Engineer: The target is a YggU family protein from Blumeria.

Target sequence: MFTTPYRKISAIKYIGNRILLQCQIKTGVAMVRSGIISVSDDQVKIGVIAQPRDSEANSEVCRVLSELFKCPMSDVEIVRGHKSRVKRLAIMQIGVKWGDNVEKITTEIRNKLEQAVNK

Starting minibinder: QSSLERAFDSLAERFRRKFPGVPLEFSIIEEEPDEVSIEVIVNKGSSAELYIADIYKNKKGEFVPVKDKFIKQI

Predicted structure:
Amino acid sequence: MFTTPYRKISAIKYIGNRILLQCQIKTGVAMVRSGIISVSDDQVKIGVIAQPRDSEANSEVCRVLSELFKCPMSDVEIVRGHKSRVKRLAIMQIGVKWGDNVEKITTEIRNKLEQAVNK
Amino acid sequence: QSSLERAFDSLAERFRRKFPGVPLEFSIIEEEPDEVSIEVIVNKGSSAELYIADIYKNKKGEFVPVKDKFIKQI
């Protein structure tokens, strides 16, 4: 047990003009199931067409998020987890106005992700 | 206290010293057998600094205090 407190990771965090997402990637899905599968408290599940161990999986994840948040691919970075199905993503939002209330912004981001789930 | 816990506590103390009185958040964002990645958020209020610190094992299989070269601001 750590003596210094640490926080349980949240699926969504907005800070420093960045959207931070904790993602779990499901590979090998059909095209109609690609995209945002679900959003929970600690992860965003994303389906990609690429097969397991296919180098295109990372690019496909970034493309899904780039299209959803309407930003260039270069603004989406896999910070960690390049070889893992659990990935930390950072999405630069420079020039995008989300408002000043971080709690409200986080809710709006969650709503955007949830609306992208095909339900 | 495990070697990972000591390495993490060492990292946290370094950030507390560098940013006295500033709210800090530490999260494990990746955990592998020989590598643990820590996200550090330095919350300055209207702005924030975001760092990733990678904690590695030495040749004896013990996690060691993070070296500066493995702490990157993003």

Analyst: Every structure and outcome here comes from computer prediction, with nothing measured in an experiment.

Engineer: If the starting binder acquires R16K, in its first helix, which way does binding move?

Analyst: Probably nowhere: the prediction stays flat, and the start remains the incumbent. Arginine hydrogen-bonds to target T4 and rests against it. Lysine gives up the packing but keeps the bond, which may be all this position needs.

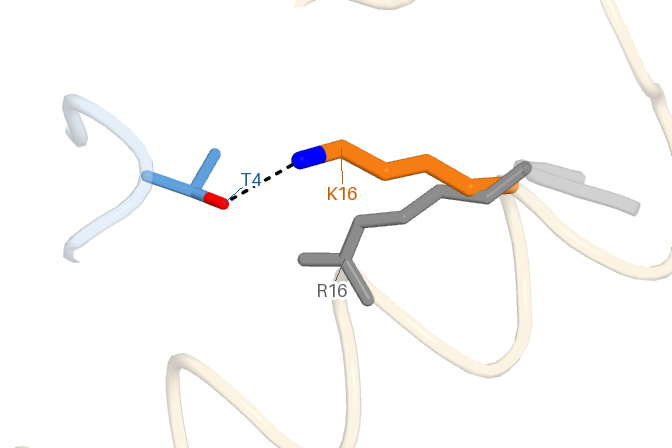
R16K beside target T4, with the old side chain gray, the new one orange and target residues blue. Only one of the repeated predictions is pictured each time, with dashes for its possible hydrogen bonds; only those that persist from model to model count as bonds in the text.

Engineer: Is F8W, in the same helix, bad news for binding?

Analyst: No, good news: predicted binding rises, and this becomes the incumbent. Phenylalanine lies against target F2, T4 and Y6. Tryptophan keeps those, reaches target P5 and hydrogen-bonds to the T4 backbone. Its larger ring and NH donor seem to suit the target's N-terminal loop. Binder D9 and E31 also gain hydrogen bonds to that loop.

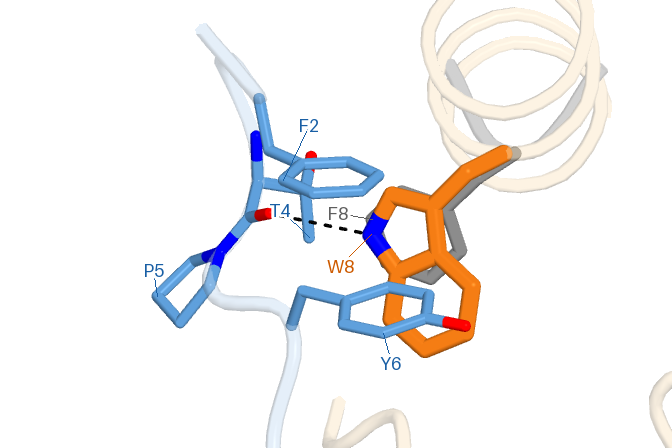
F8W with target F2, T4, P5 and Y6, the old binder overlaid on the new pose.

Engineer: With E25K and I28K in the first strand, I52F in the third and K72L in the fifth, is binding tightened or loosened?

Analyst: Greatly loosened in the prediction, with no reliable placement for the binder. In the incumbent, E25 forms a salt bridge with target K13, and I28 packs against target Y6 and R7. Binder I52 touches target R80, while K72 pairs with target E77. Adding lysines near a basic patch could be costly, but no single mutation can be blamed.

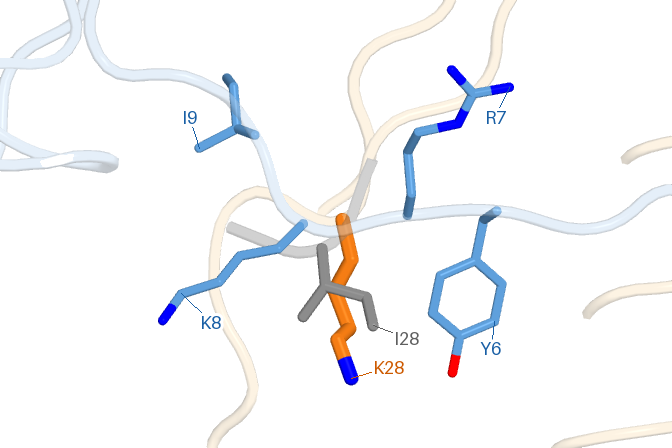
I28K with target Y6, R7, K8 and I9.

Engineer: Does Q1L, at the binder's N-terminus, reduce affinity?

Analyst: Yes, predicted affinity falls, so it is dropped. Either side chain only grazes target M1. Elsewhere, binder D9 loses its bond to the target T4 backbone, and I28 stops packing against target R7. The local contacts don't explain why.

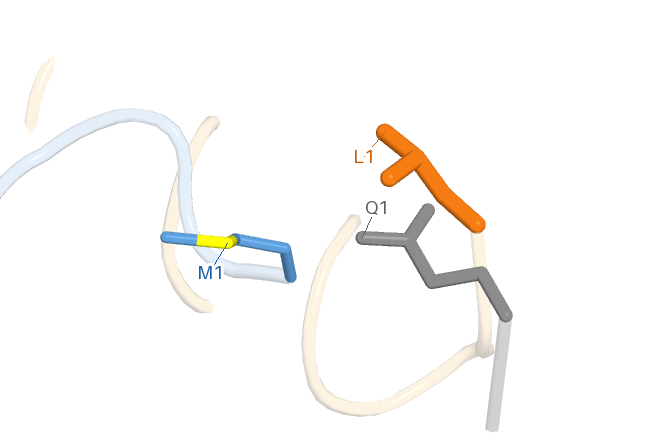
Q1L beside target M1.

Engineer: Are E25K and I28L together likely to be harmful?

Analyst: Yes, predicted to be very harmful, leaving the binding arrangement uncertain. E25K puts a positive charge where glutamate pairs with target K13. Binder I28 makes backbone hydrogen bonds with target R7 and I9, and leucine is less strand-favoring than isoleucine. I suspect the charge reversal, but position 28 changes in both designs containing it.

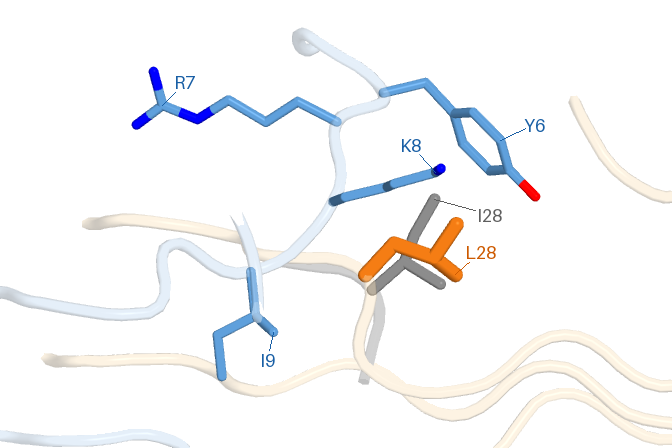
I28L with target Y6, R7, K8 and I9, the variant overlaid on the earlier design's pose.

Engineer: After L50S in the third strand and I74L at the C-terminus, does binding go down?

Analyst: Yes, predicted binding goes far down, and no dependable complex emerges. Binder L50 only brushes target V79 and R88, while I74 rests against target L20. Serine removes hydrophobic bulk and leucine reshapes the strand's end, but such modest contacts don't readily explain so large a loss.

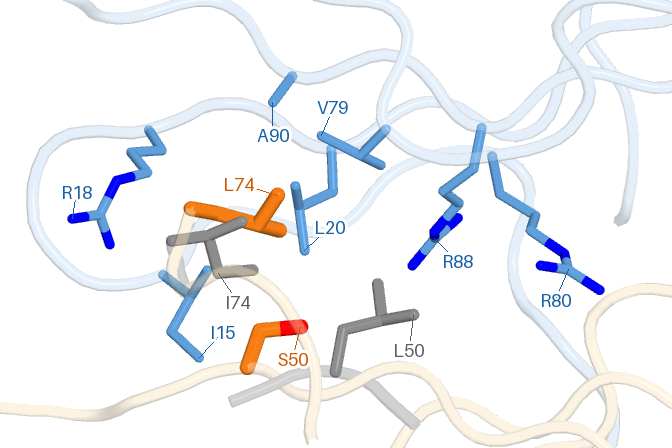
I74L and L50S with target I15, R18, L20, V79, R80, R88 and A90.

Engineer: Suppose the incumbent acquires I29L, I41D, I71K and K72V, all in strands. Where does binding move?

Analyst: Sharply downward, the prediction says, and the binder shifts. Position 29 moves from target R80 to I9, Q22 and R88. Binder D41 forms a salt bridge with target K13, where isoleucine simply packs, but binder E25 loses its own bridge there. Position 71 loses a faint touch on target V79, and V72 meets target R18 in place of E77 and V79. The new contacts apparently don't repay the lost ones.

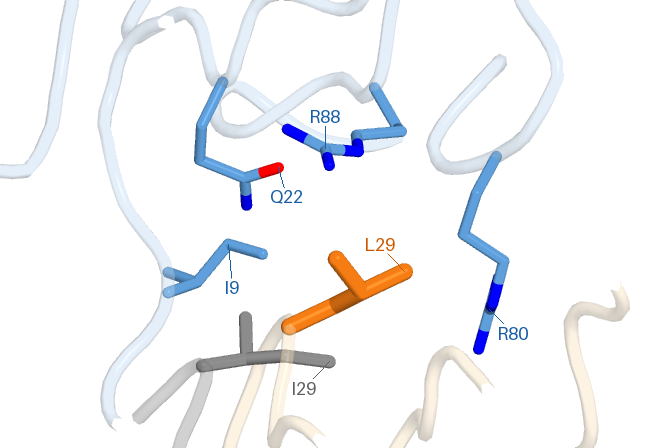
I29L with target I9, Q22, R80 and R88.

Engineer: Is E5L in the first helix, with E39M, I41L and N43A in the second strand, bad news?

Analyst: Yes, predicted binding suffers badly, with no trustworthy fit. The incumbent's E5 hydrogen-bonds to the target M1 backbone, and E39 forms salt bridges with target R80 and R88. Binder I41 and N43 lie against target K13 and I15, respectively. Methionine cannot offset the arginines' charge, a plausible cost, though the mutations aren't separated.

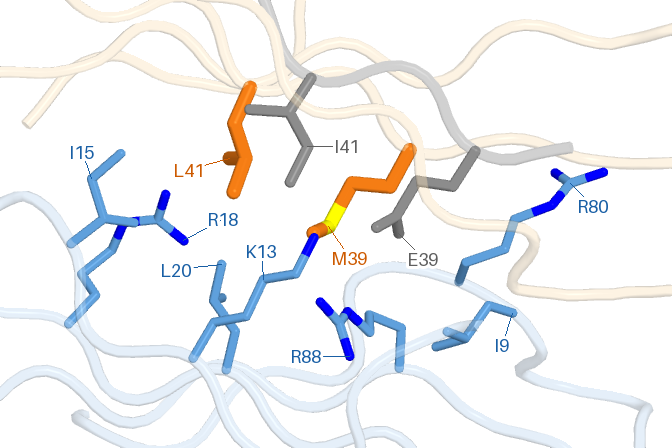
E39M and I41L with target I9, K13, I15, R18, L20, R80 and R88.

Engineer: Do W8F and I41E tighten or loosen binding?

Analyst: They loosen it, by the look of the prediction. Returning to phenylalanine forfeits target P5 and the bond to the T4 backbone. Binder E41 pairs with target K13, but as in the I41D design, the binder shifts and E25 loses that partner. Undoing F8W could explain the decline by itself, so the effect of I41E is unclear.

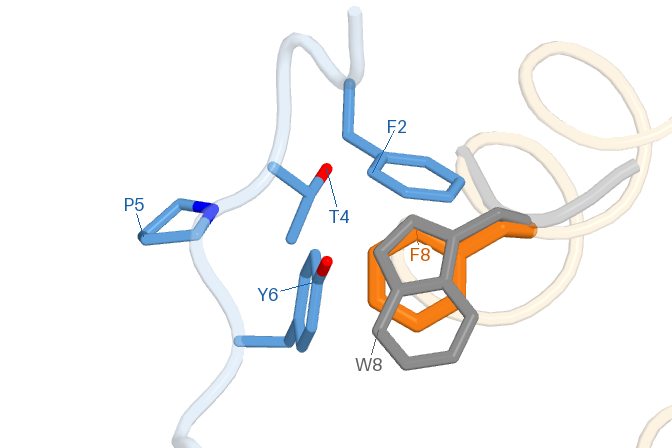
W8F with target F2, T4, P5 and Y6, the old binder overlaid on the new pose.

Engineer: Does D9F, in the first helix, reduce affinity?

Analyst: Yes, modelled affinity decreases. Aspartate hydrogen-bonds to target T3 and to the backbone of T3 and T4. Phenylalanine cannot make those bonds and finds no lasting contact. Binder E5 also lets go of target M1, and W8 of target F2, suggesting that aspartate holds the loop in place for its neighbors.

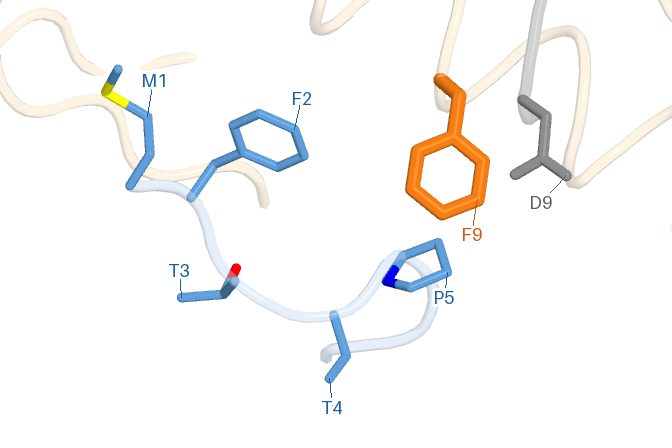
D9F with target M1, F2, T3, T4 and P5.

Engineer: Are S46N in a loop and A48V in the third strand likely to be harmful?

Analyst: No, they are predicted to be beneficial, and both enter the incumbent. Serine has no consistent partner, whereas asparagine grazes target R18. Valine extends alanine's light touch on target I15 to G16 and R18. Extra bulk may fill out this edge, and valine suits a strand, but the contacts are faint and the credit can't be divided.

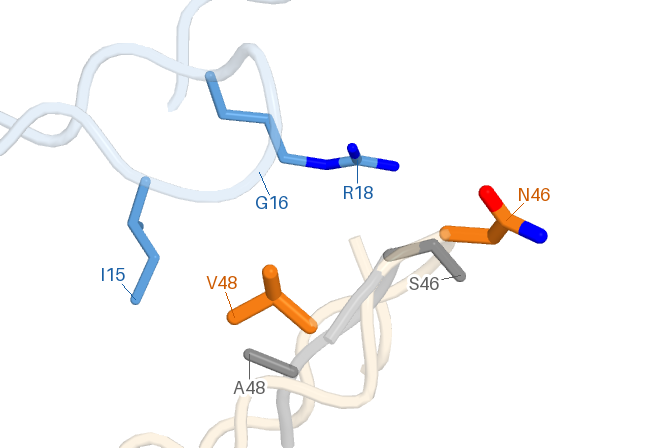
A48V and S46N with target I15, G16 and R18.

Engineer: After E5I, D9N, E25Q and I29L, does binding go down?

Analyst: Yes, steeply in the prediction, and the binder's position becomes uncertain. These mutations strip the charge from E5 near target M1, D9 at target T3 and T4, and E25 at target K13. Binder I29 only skims target I9, Q22 and R80. Amides can still hydrogen-bond but cannot form salt bridges, so lost charge may be part of the reason.

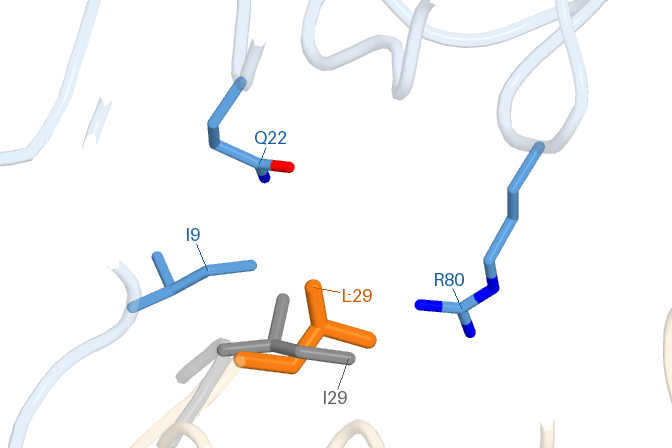
I29L with target I9, Q22 and R80, the variant overlaid on the earlier design's pose.

Engineer: If the incumbent takes on D9M and E25D, which way does binding move?

Analyst: Downward, according to the prediction. Methionine packs against target F2 but abandons the bonds to T3 and T4, and binder E5 loses target M1 and F2. Binder D25 keeps the salt bridge to target K13 and adds one to R7. The resemblance to D9F points toward position 9, without clearing E25D.

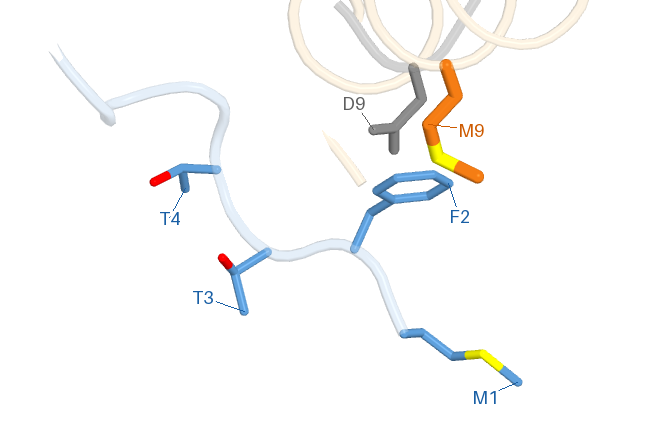
D9M with target M1, F2, T3 and T4.

Engineer: Is W8N, with E25Q, F26T and E31Y in the first strand, bad news?

Analyst: Yes, predicted binding suffers heavily, and no convincing arrangement remains. Asparagine is too small to cover target F2, T4, P5 and Y6 as tryptophan does. The other mutations remove the charge facing target K13, the ring against target T4 and the carboxylate bonded to target Y6. Any of these losses could contribute.

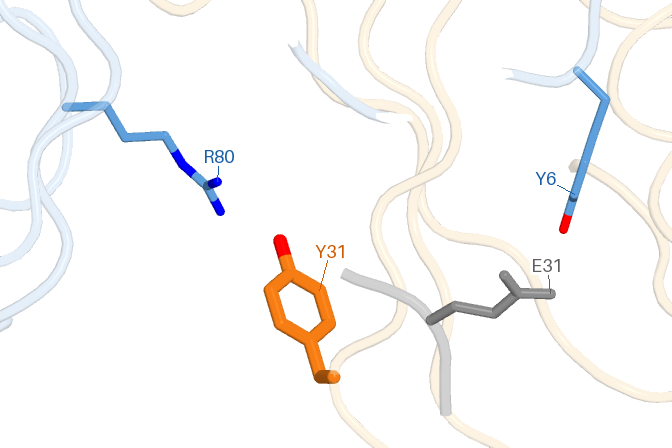
E31Y with target Y6 and R80, the variant overlaid on the earlier design's pose.

Engineer: With E5A, R16K, S27D in the first strand and Y56R in the third, is binding tightened or loosened?

Analyst: Tightened in the prediction, and all of them join the incumbent. Binder D27 keeps serine's contact with target I9 and adds salt bridges to target R7 and K13. A5 loses target M1 but retains F2, K16 still bonds to target T4, and neither residue at 56 makes steady contact. Matching that basic patch is the likeliest explanation, although S27D never appears alone.

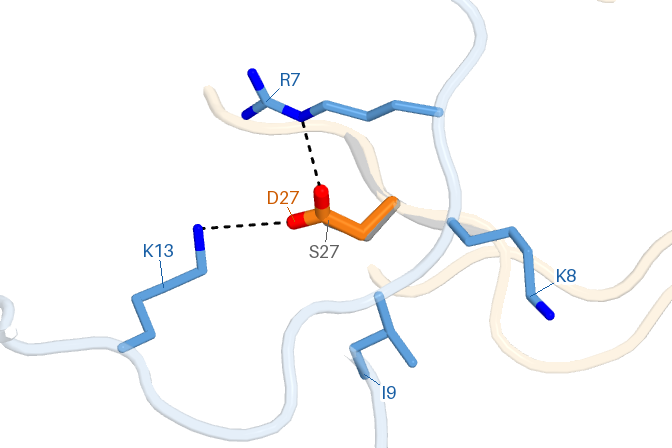
S27D with target R7, K8, I9 and K13.

Engineer: Does I28D, right next door, reduce affinity?

Analyst: Yes, predicted affinity decreases, so isoleucine stays. Aspartate keeps the backbone bonds to target R7 and I9 but loses the packing on Y6 and R7, and gains no salt bridge. The binder's helix also loses contacts with target F2 and T3. Neighboring side chains in a strand point opposite ways, which may be why an acid fits at 27 while 28 prefers hydrophobic bulk.

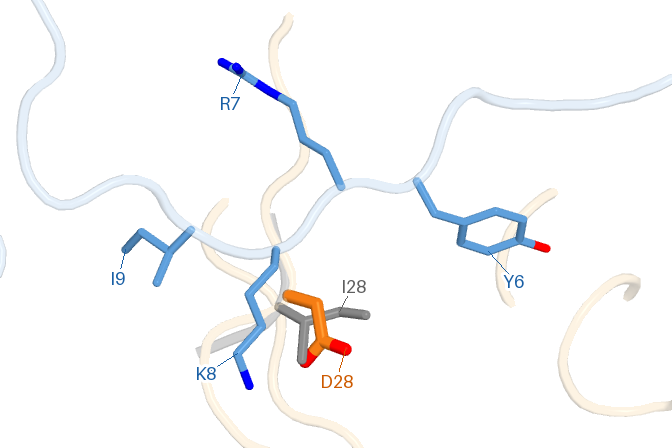
I28D with target Y6, R7, K8 and I9.

Engineer: Which design is best overall?

Analyst: The one carrying E5A, F8W, R16K, S27D, S46N, A48V and Y56R. Its predicted binding is far better than the start's, with a confidently modelled interface.

Final sequence: QSSLARAWDSLAERFKRKFPGVPLEFDIIEEEPDEVSIEVIVNKGNSVELYIADIRKNKKGEFVPVKDKFIKQI

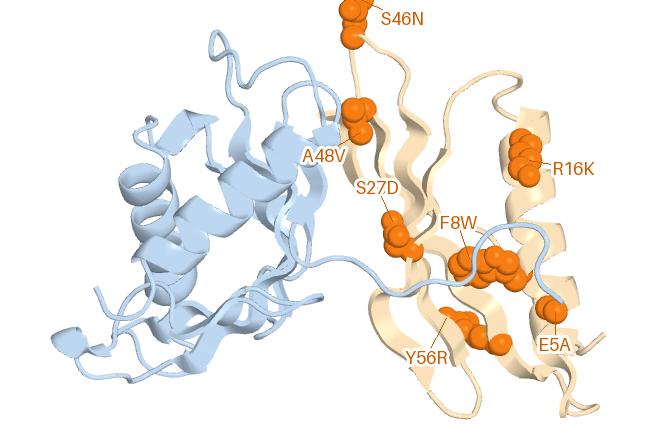
The whole final complex, with the target pale blue, the binder pale orange and side chains that differ from the start as orange spheres.

Engineer: What does this target want from a binder?

Analyst: The predictions favor gripping its N-terminal loop between a helix and a strand. On the binder, that means tryptophan at 8 over target F2, T4, P5 and Y6, aspartate at 9 bonding to target T3, and isoleucine at 28 packing on Y6 while its backbone pairs with R7 and I9. These have support from single mutations, as does either lysine or arginine at 16.

With less certainty, they favor acids at 25 and 27 for target R7 and K13, glutamate at 39 for target R80 and R88, and lysine at 72 for target E77. Isoleucine at 41 and valine at 48 supply packing near target I15 and R18.

The predictions argue against hydrophobic replacements for binder D9, leucine at 1, and a smaller side chain at 8 or an acid at 28. Removing the charge at 25 or adding one at 41 also looks risky, though those mutations only appear alongside others.